# Side-chain changes in a nanobody against a DUF3850 protein

The starting design is a nanobody (VHH) that sits across the strands and a helical patch of a DUF3850 domain-containing protein from an unclassified Cornellvirus. Every structure and binding change described here is a computational prediction, not an observation.

Target sequence: MQMTRELKIYPEYFYGVVTGVKKAELRRTDDRTFNTGDLLVLHECTDGKYTGQQIAARITDVSDVTQFVGKPMALLSFELCD

Starting nanobody: EVQLVESGGGLVQPGGSLRLSCAASGRTSSIAISGWFRQAPGKGRELVASIFSDSGTTYYPDSVEGRFTISRDNAKRMVYLQMNSLRAEDTAVYYCAAIAVGSSLSSKKYWGQGTQVTVSS

The two are predicted to dock like this:
Amino acid sequence: MQMTRELKIYPEYFYGVVTGVKKAELRRTDDRTFNTGDLLVLHECTDGKYTGQQIAARITDVSDVTQFVGKPMALLSFELCD
Amino acid sequence: EVQLVESGGGLVQPGGSLRLSCAASGRTSSIAISGWFRQAPGKGRELVASIFSDSGTTYYPDSVEGRFTISRDNAKRMVYLQMNSLRAEDTAVYYCAAIAVGSSLSSKKYWGQGTQVTVSS
């Protein structure tokens, strides 16, 4: 069963996702898990406020990158939903 | 595919400086994280610096923070490690590494061949 993950993202990175230039996202995994097939709903947010824009993407790969940052973190590869 | 080639290693006196370079070729636009690791004889490979392609955010372990600086020149496809105030314990083989998101929608880790840094009086 897939899970839906609601995430905040800054406007400059949101733009990259919408245009298809940004195809991956780094997220902490301290107390949560991401799995291939999960749905990401990325909400554009700045200064603690949502702008009202959002976009959905499907996780296609989850890579543990903890050794590159010294703390629990994953690289989430994704593709846009329609 | 990404290929990584390190250069700039050598012999330096304690307190000295050295700059390592990592040349990337292939599908370099897919690199999400670049980093430098080191391995001293009889020890495991340890992170010394990393940089995220998106944000430019960097990470350093306490052992090198304030002395080492990672930087990137995307136009030249280069990643650098500036090492200042070098100490004998910094003696190791230094490896460039990257994580790239492939066209198959999966990520892969890539490693260079390593370059020797020796700090001795």

Numbering runs sequentially along each chain rather than following an antibody scheme.

The target's helical F68 is surrounded by the binder's I33 in CDR1, F37 and L47 in the framework, and A97 and I99 in CDR3. From CDR2, S50 hydrogen bonds to the F68 backbone, F52 and Y59 lie against target V69, and D54 forms a salt bridge with target K22. Binder residues 105 to 107 follow the target strand carrying T60, D61 and S63.

Each candidate is made from the best design so far, called the parent, and compared with it.

## 1. Positions 98 and 109

With A to S at position 98 and K to R at position 109, the candidate comes out ahead in the prediction. Residue 98 only grazes target F68 in either form. Arginine keeps lysine's hydrogen bond to target Q67 and adds one to the D64 backbone, as its branched, donor-rich tip allows. That may explain the gain, though neither substitution is tested alone. Both carry forward.

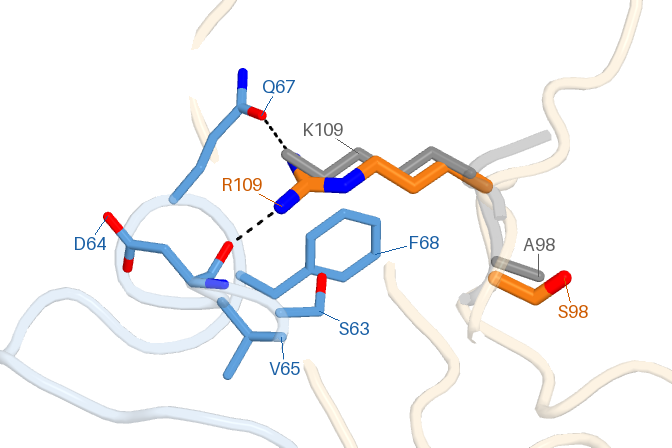
K to R at 109 and A to S at 98, with old side chains gray, new ones orange, and target residues including D64, Q67 and F68 blue. Each close-up shows one of several predicted models, with close polar atoms joined by dashes; the description keeps to bonds found in a majority of the models.

## 2. Position 52

F to R at position 52 outperforms the parent in silico and is kept. Phenylalanine lies against target L26, V69 and M73, whereas arginine retains only L26. The salt bridge from binder D54 to target K22 also disappears, while binder S50 settles against target F68. These changes, mostly losses, do not explain the improvement.

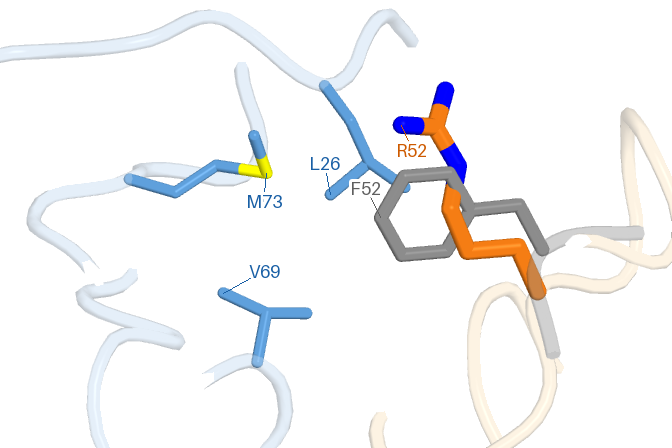
F to R at 52, beside target L26, V69 and M73.

## 3. Positions 32 and 99

A to S at position 32 and I to L at position 99 together come out behind in the prediction. Serine preserves alanine's contact with target L75. Leucine still meets target V65 and F68 and also reaches L75, although binder S50 no longer rests against F68. A hydroxyl beside a nonpolar residue could be costly, as could leucine's different shape.

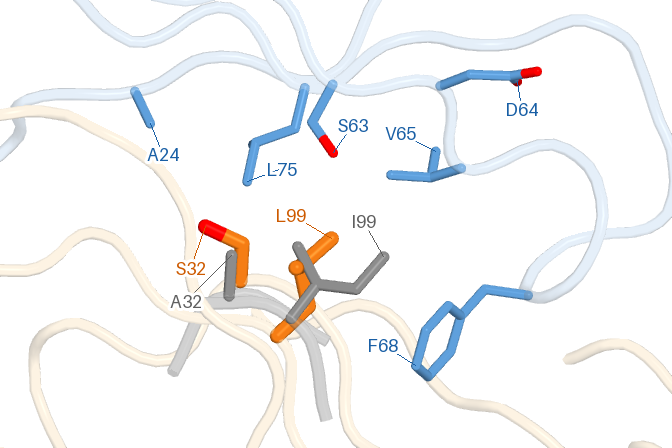
I to L at 99 and A to S at 32, near target V65, F68 and L75.

## 4. Positions 99 and 101

Pairing I to L at position 99 with V to T at position 101 gives a candidate that underperforms in silico. Here leucine keeps target V65 but trades F68 for L75. Threonine gives up valine's packing against target K23 and A24 for glancing contacts with A24, L75 and S77. Either substitution could be responsible.

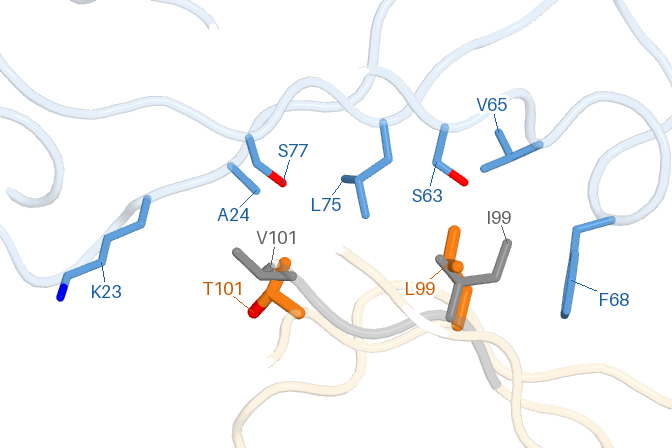
I to L at 99 and V to T at 101, with target K23, A24, V65, F68 and L75.

## 5. Position 99

On its own, I to L at position 99 comes out behind in the prediction, so it may account for the previous two setbacks. Leucine keeps target V65 and F68 and adds L75, showing that an extra contact need not help. Isoleucine branches closer to the backbone, at the beta carbon, and that shape may fit this hydrophobic patch better.

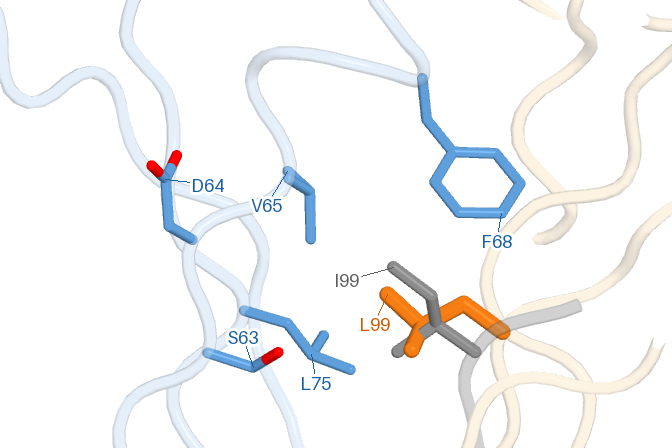
I to L at 99, among target V65, F68 and L75.

## 6. Positions 99 and 102

The candidate with I to Y at position 99 and G to H at position 102 underperforms severely in silico. It cannot be placed reliably on the target, so its contacts are unknown. Tyrosine may be too large for the space beside target V65 and F68, or histidine may disturb the backbone hydrogen bond that glycine makes to target S77.

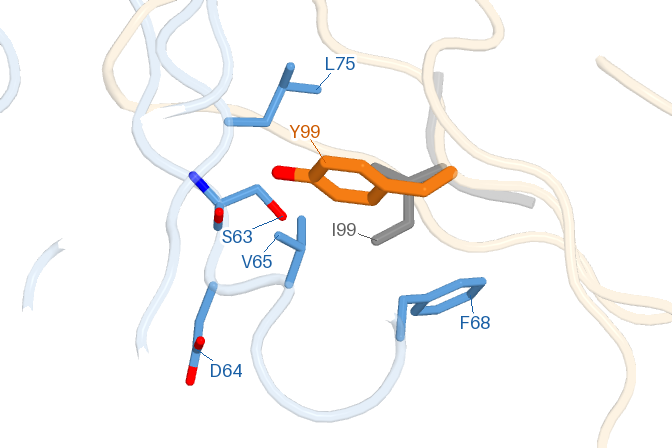
I to Y at 99, overlaid on the parent's pose near target V65, F68 and L75.

## 7. Positions 101 and 102

V to L at position 101 plus G to N at position 102 comes out about level in the prediction, and the parent stays. Leucine covers target K23 and A24 as valine does. Asparagine loses glycine's backbone hydrogen bond to target S77 and finds no lasting partner. That bond appears dispensable, unless other changes offset its loss.

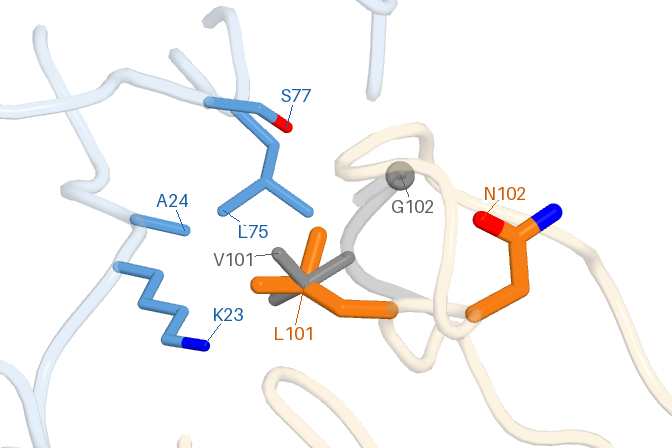
V to L at 101 and G to N at 102, beside target K23, A24 and S77.

## 8. Position 50

S to R at position 50 puts the candidate far behind in the prediction, with no dependable binding arrangement. The parent's small serine sits against target F68 and hydrogen bonds to its backbone. So close an approach probably leaves no room for a long, charged side chain.

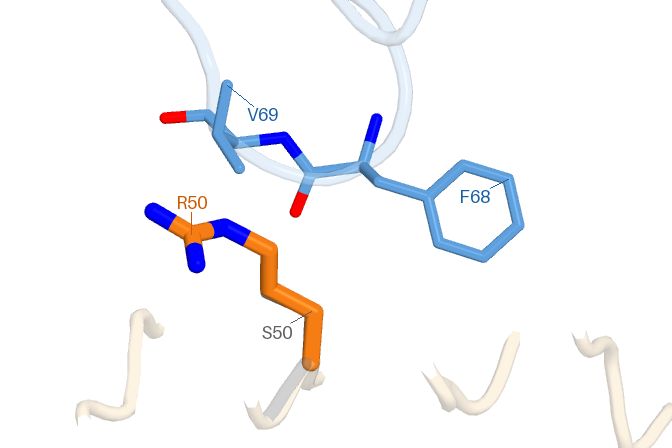
S to R at 50, overlaid on the parent's pose beside target F68 and V69.

## 9. Positions 54 and 101

Combining D to E at position 54 with V to T at position 101 outperforms the parent in silico. Glutamate, one methylene longer, restores the salt bridge to target K22 and lies against Y13 and K22, though like aspartate it sits near the negative E25. Residue 101 shifts from target K23 and A24 to A24 and L75. The longer reach is a plausible cause, but threonine may contribute. Both substitutions enter the parent.

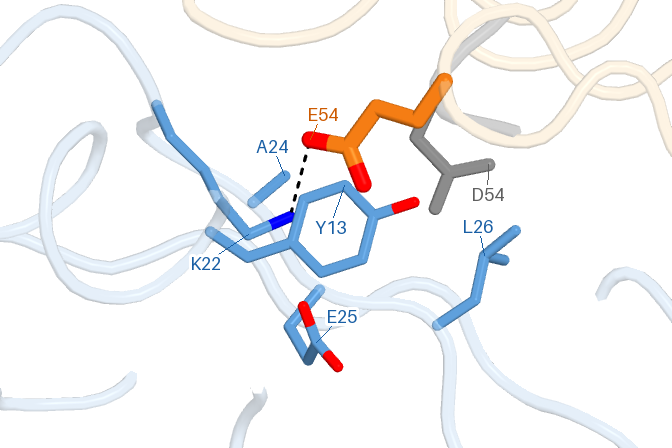
D to E at 54, with target Y13, K22 and E25.

## 10. Positions 59 and 105

Y to S at position 59 and L to F at position 105 leave the candidate far behind in the prediction. No trustworthy placement emerges. In the parent, Y59 covers target V69 and G70, while L105 rests on target T60 and bonds to it through the backbone. Removing one ring may sacrifice packing, and adding another may crowd the strand.

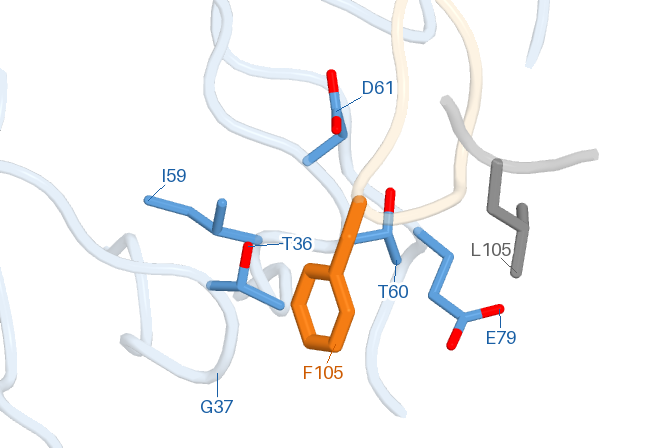
L to F at 105, overlaid on the parent's pose near target T60, D61 and E79.

## 11. Position 50

Made in the current parent, S to R at position 50 again underperforms by a wide margin in silico, leaving the complex uncertain. The serine it replaces still hydrogen bonds to the backbone of target F68. The same result in two backgrounds suggests a local problem, such as crowding or loss of that bond.

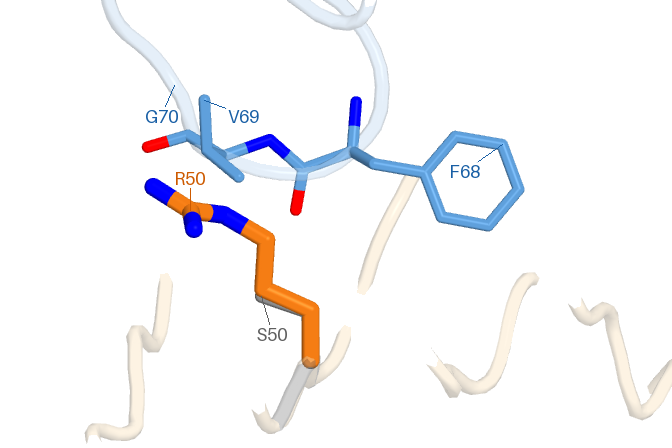
S to R at 50, overlaid on the parent's pose with target F68, V69 and G70.

## 12. Positions 50 and 54

With S to I at position 50 and E to M at position 54, the candidate comes out far behind in the prediction and has no reliable placement. Isoleucine lacks the hydroxyl to bond with the backbone of target F68, and neutral methionine cannot form a salt bridge with target K22. Either loss could matter, as could extra bulk at 50.

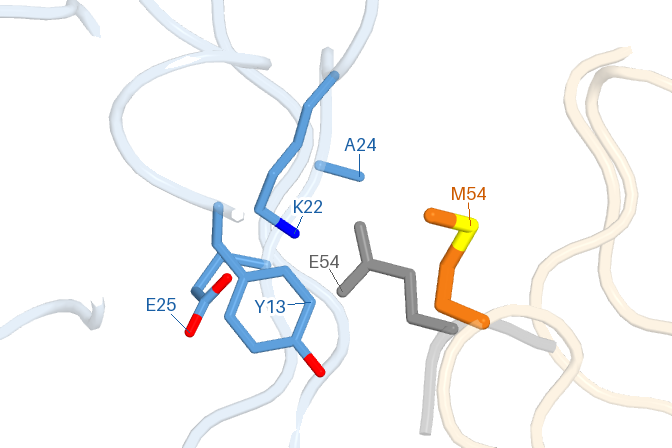
E to M at 54, overlaid on the parent's pose beside target Y13, K22 and E25.

## 13. Positions 59 and 106

Y to F at position 59 together with S to V at position 106 underperforms heavily in silico. The parent's tyrosine contacts target V69 and G70, and its serine contacts target D61, but the candidate's placement is too uncertain to compare. Each substitution removes a hydroxyl with no modelled hydrogen bond to the target, so the contacts leave this large drop unexplained.

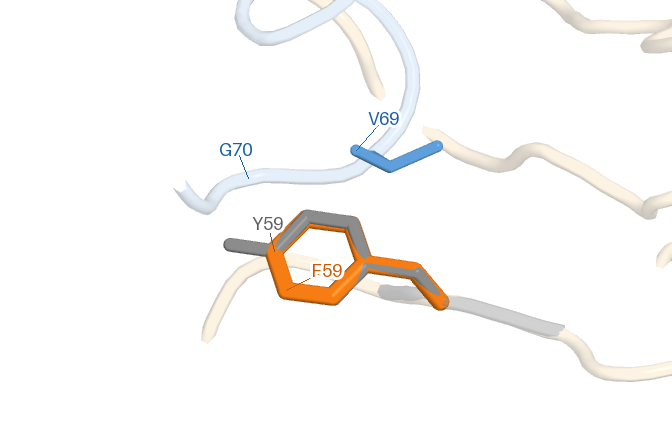
Y to F at 59, overlaid on the parent's pose next to target V69 and G70.

## 14. Positions 99 and 105

I to V at position 99 with L to D at position 105 roughly matches the parent in silico and is not kept. Valine, beta-branched like isoleucine, preserves the contacts with target V65 and F68. Aspartate loses both the packing and the backbone bond at target T60 and merely brushes D61. The T60 contacts therefore seem negotiable, unless valine compensates.

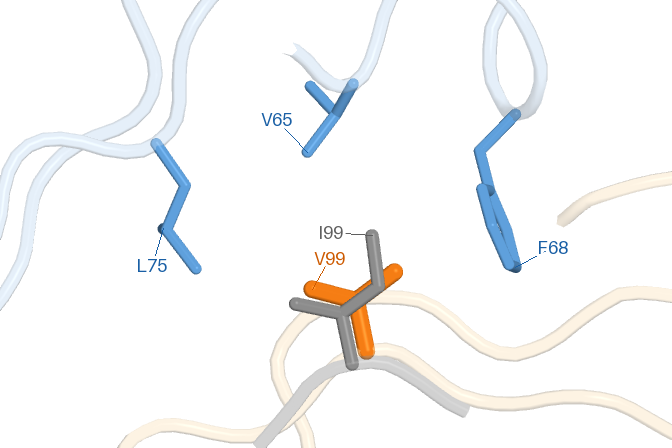
I to V at 99, among target V65, F68 and L75.

## 15. Positions 97 and 106

A to I at position 97 and S to R at position 106 come out far behind in the prediction, without a credible docked arrangement. The parent's alanine sits directly against target F68, where isoleucine may not fit. Arginine might seem a good partner for target D61, which the serine touches, but opposite charges help only if the geometry allows. The two effects cannot be separated.

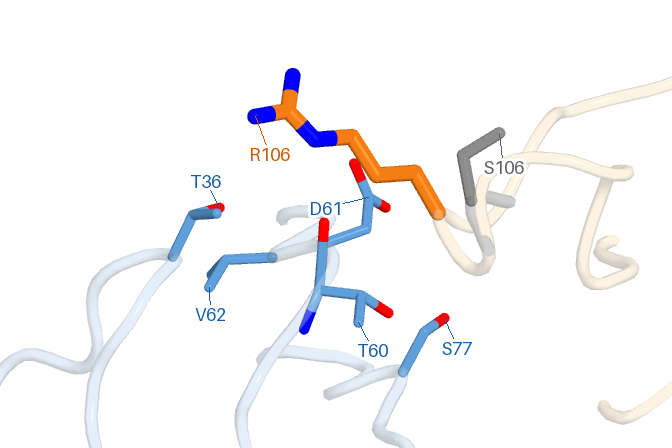
S to R at 106, overlaid on the parent's pose near target T60, D61 and V62.

## 16. Positions 106 and 109

The candidate with S to V at position 106 and R to V at position 109 comes out ahead in the prediction, and both are kept. V106 maintains the contact with target D61. V109 exchanges arginine's hydrogen bonds to target D64 and Q67 for packing against F68. Meanwhile, binder I99 shifts from target F68 to L75, and binder T101 gains a hydrogen bond to target S77.

This repacking may outweigh the lost bonds, which would compete with water. Valine's acceptance at 106 also points to position 59 as the likelier problem in candidate 13.

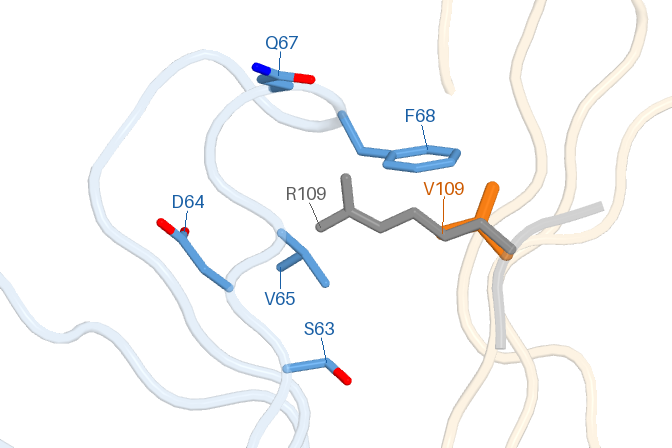
R to V at 109, beside target D64, Q67 and F68.

## The resulting design

Candidate 16 is the best overall and comes out far ahead of the starting design in the prediction, with a confidently modelled interface. It differs from the start by carrying R52, E54, S98, T101, V106 and V109.

Final nanobody: EVQLVESGGGLVQPGGSLRLSCAASGRTSSIAISGWFRQAPGKGRELVASIRSESGTTYYPDSVEGRFTISRDNAKRMVYLQMNSLRAEDTAVYYCASIATGSSLVSKVYWGQGTQVTVSS

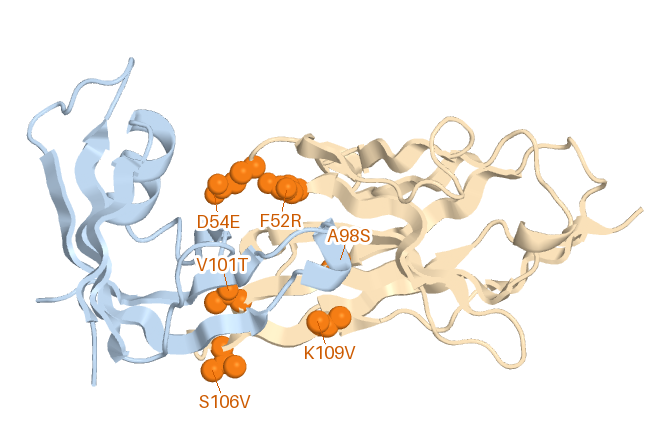
The whole final complex, with the target pale blue, the binder pale orange, and side chains that differ from the start as orange spheres.

## What this target wants from a binder

The predictions favor a close nonpolar fit around target F68, V65 and L75, supplied by binder A32, I33, F37, L47, A97, I99 and V109. Shape appears to matter at 99, where isoleucine is retained, valine seems tolerated and leucine falls behind. At the edge of this patch, the favored designs keep a small serine at 50, bonded to the target backbone, and a tyrosine at 59 over target V69 and G70.

Around that core, they favor arginine over phenylalanine at binder position 52, for reasons the contacts leave unclear. Glutamate at 54 and threonine at 101 are favored as a pair, and in the final model they reach target K22 and S77, respectively. Compact serine or valine suits 106, and binder S107 hydrogen bonds to target D61 and S63, though it is never varied.

The clearest things to avoid are arginine at 50 and leucine at 99, each tested alone. Isoleucine at 50 or 97, tyrosine at 99, arginine at 106, loss of the charge at 54 and replacement of Y59 all accompany large predicted losses, but each comes with a second substitution, so these are cautions rather than rules.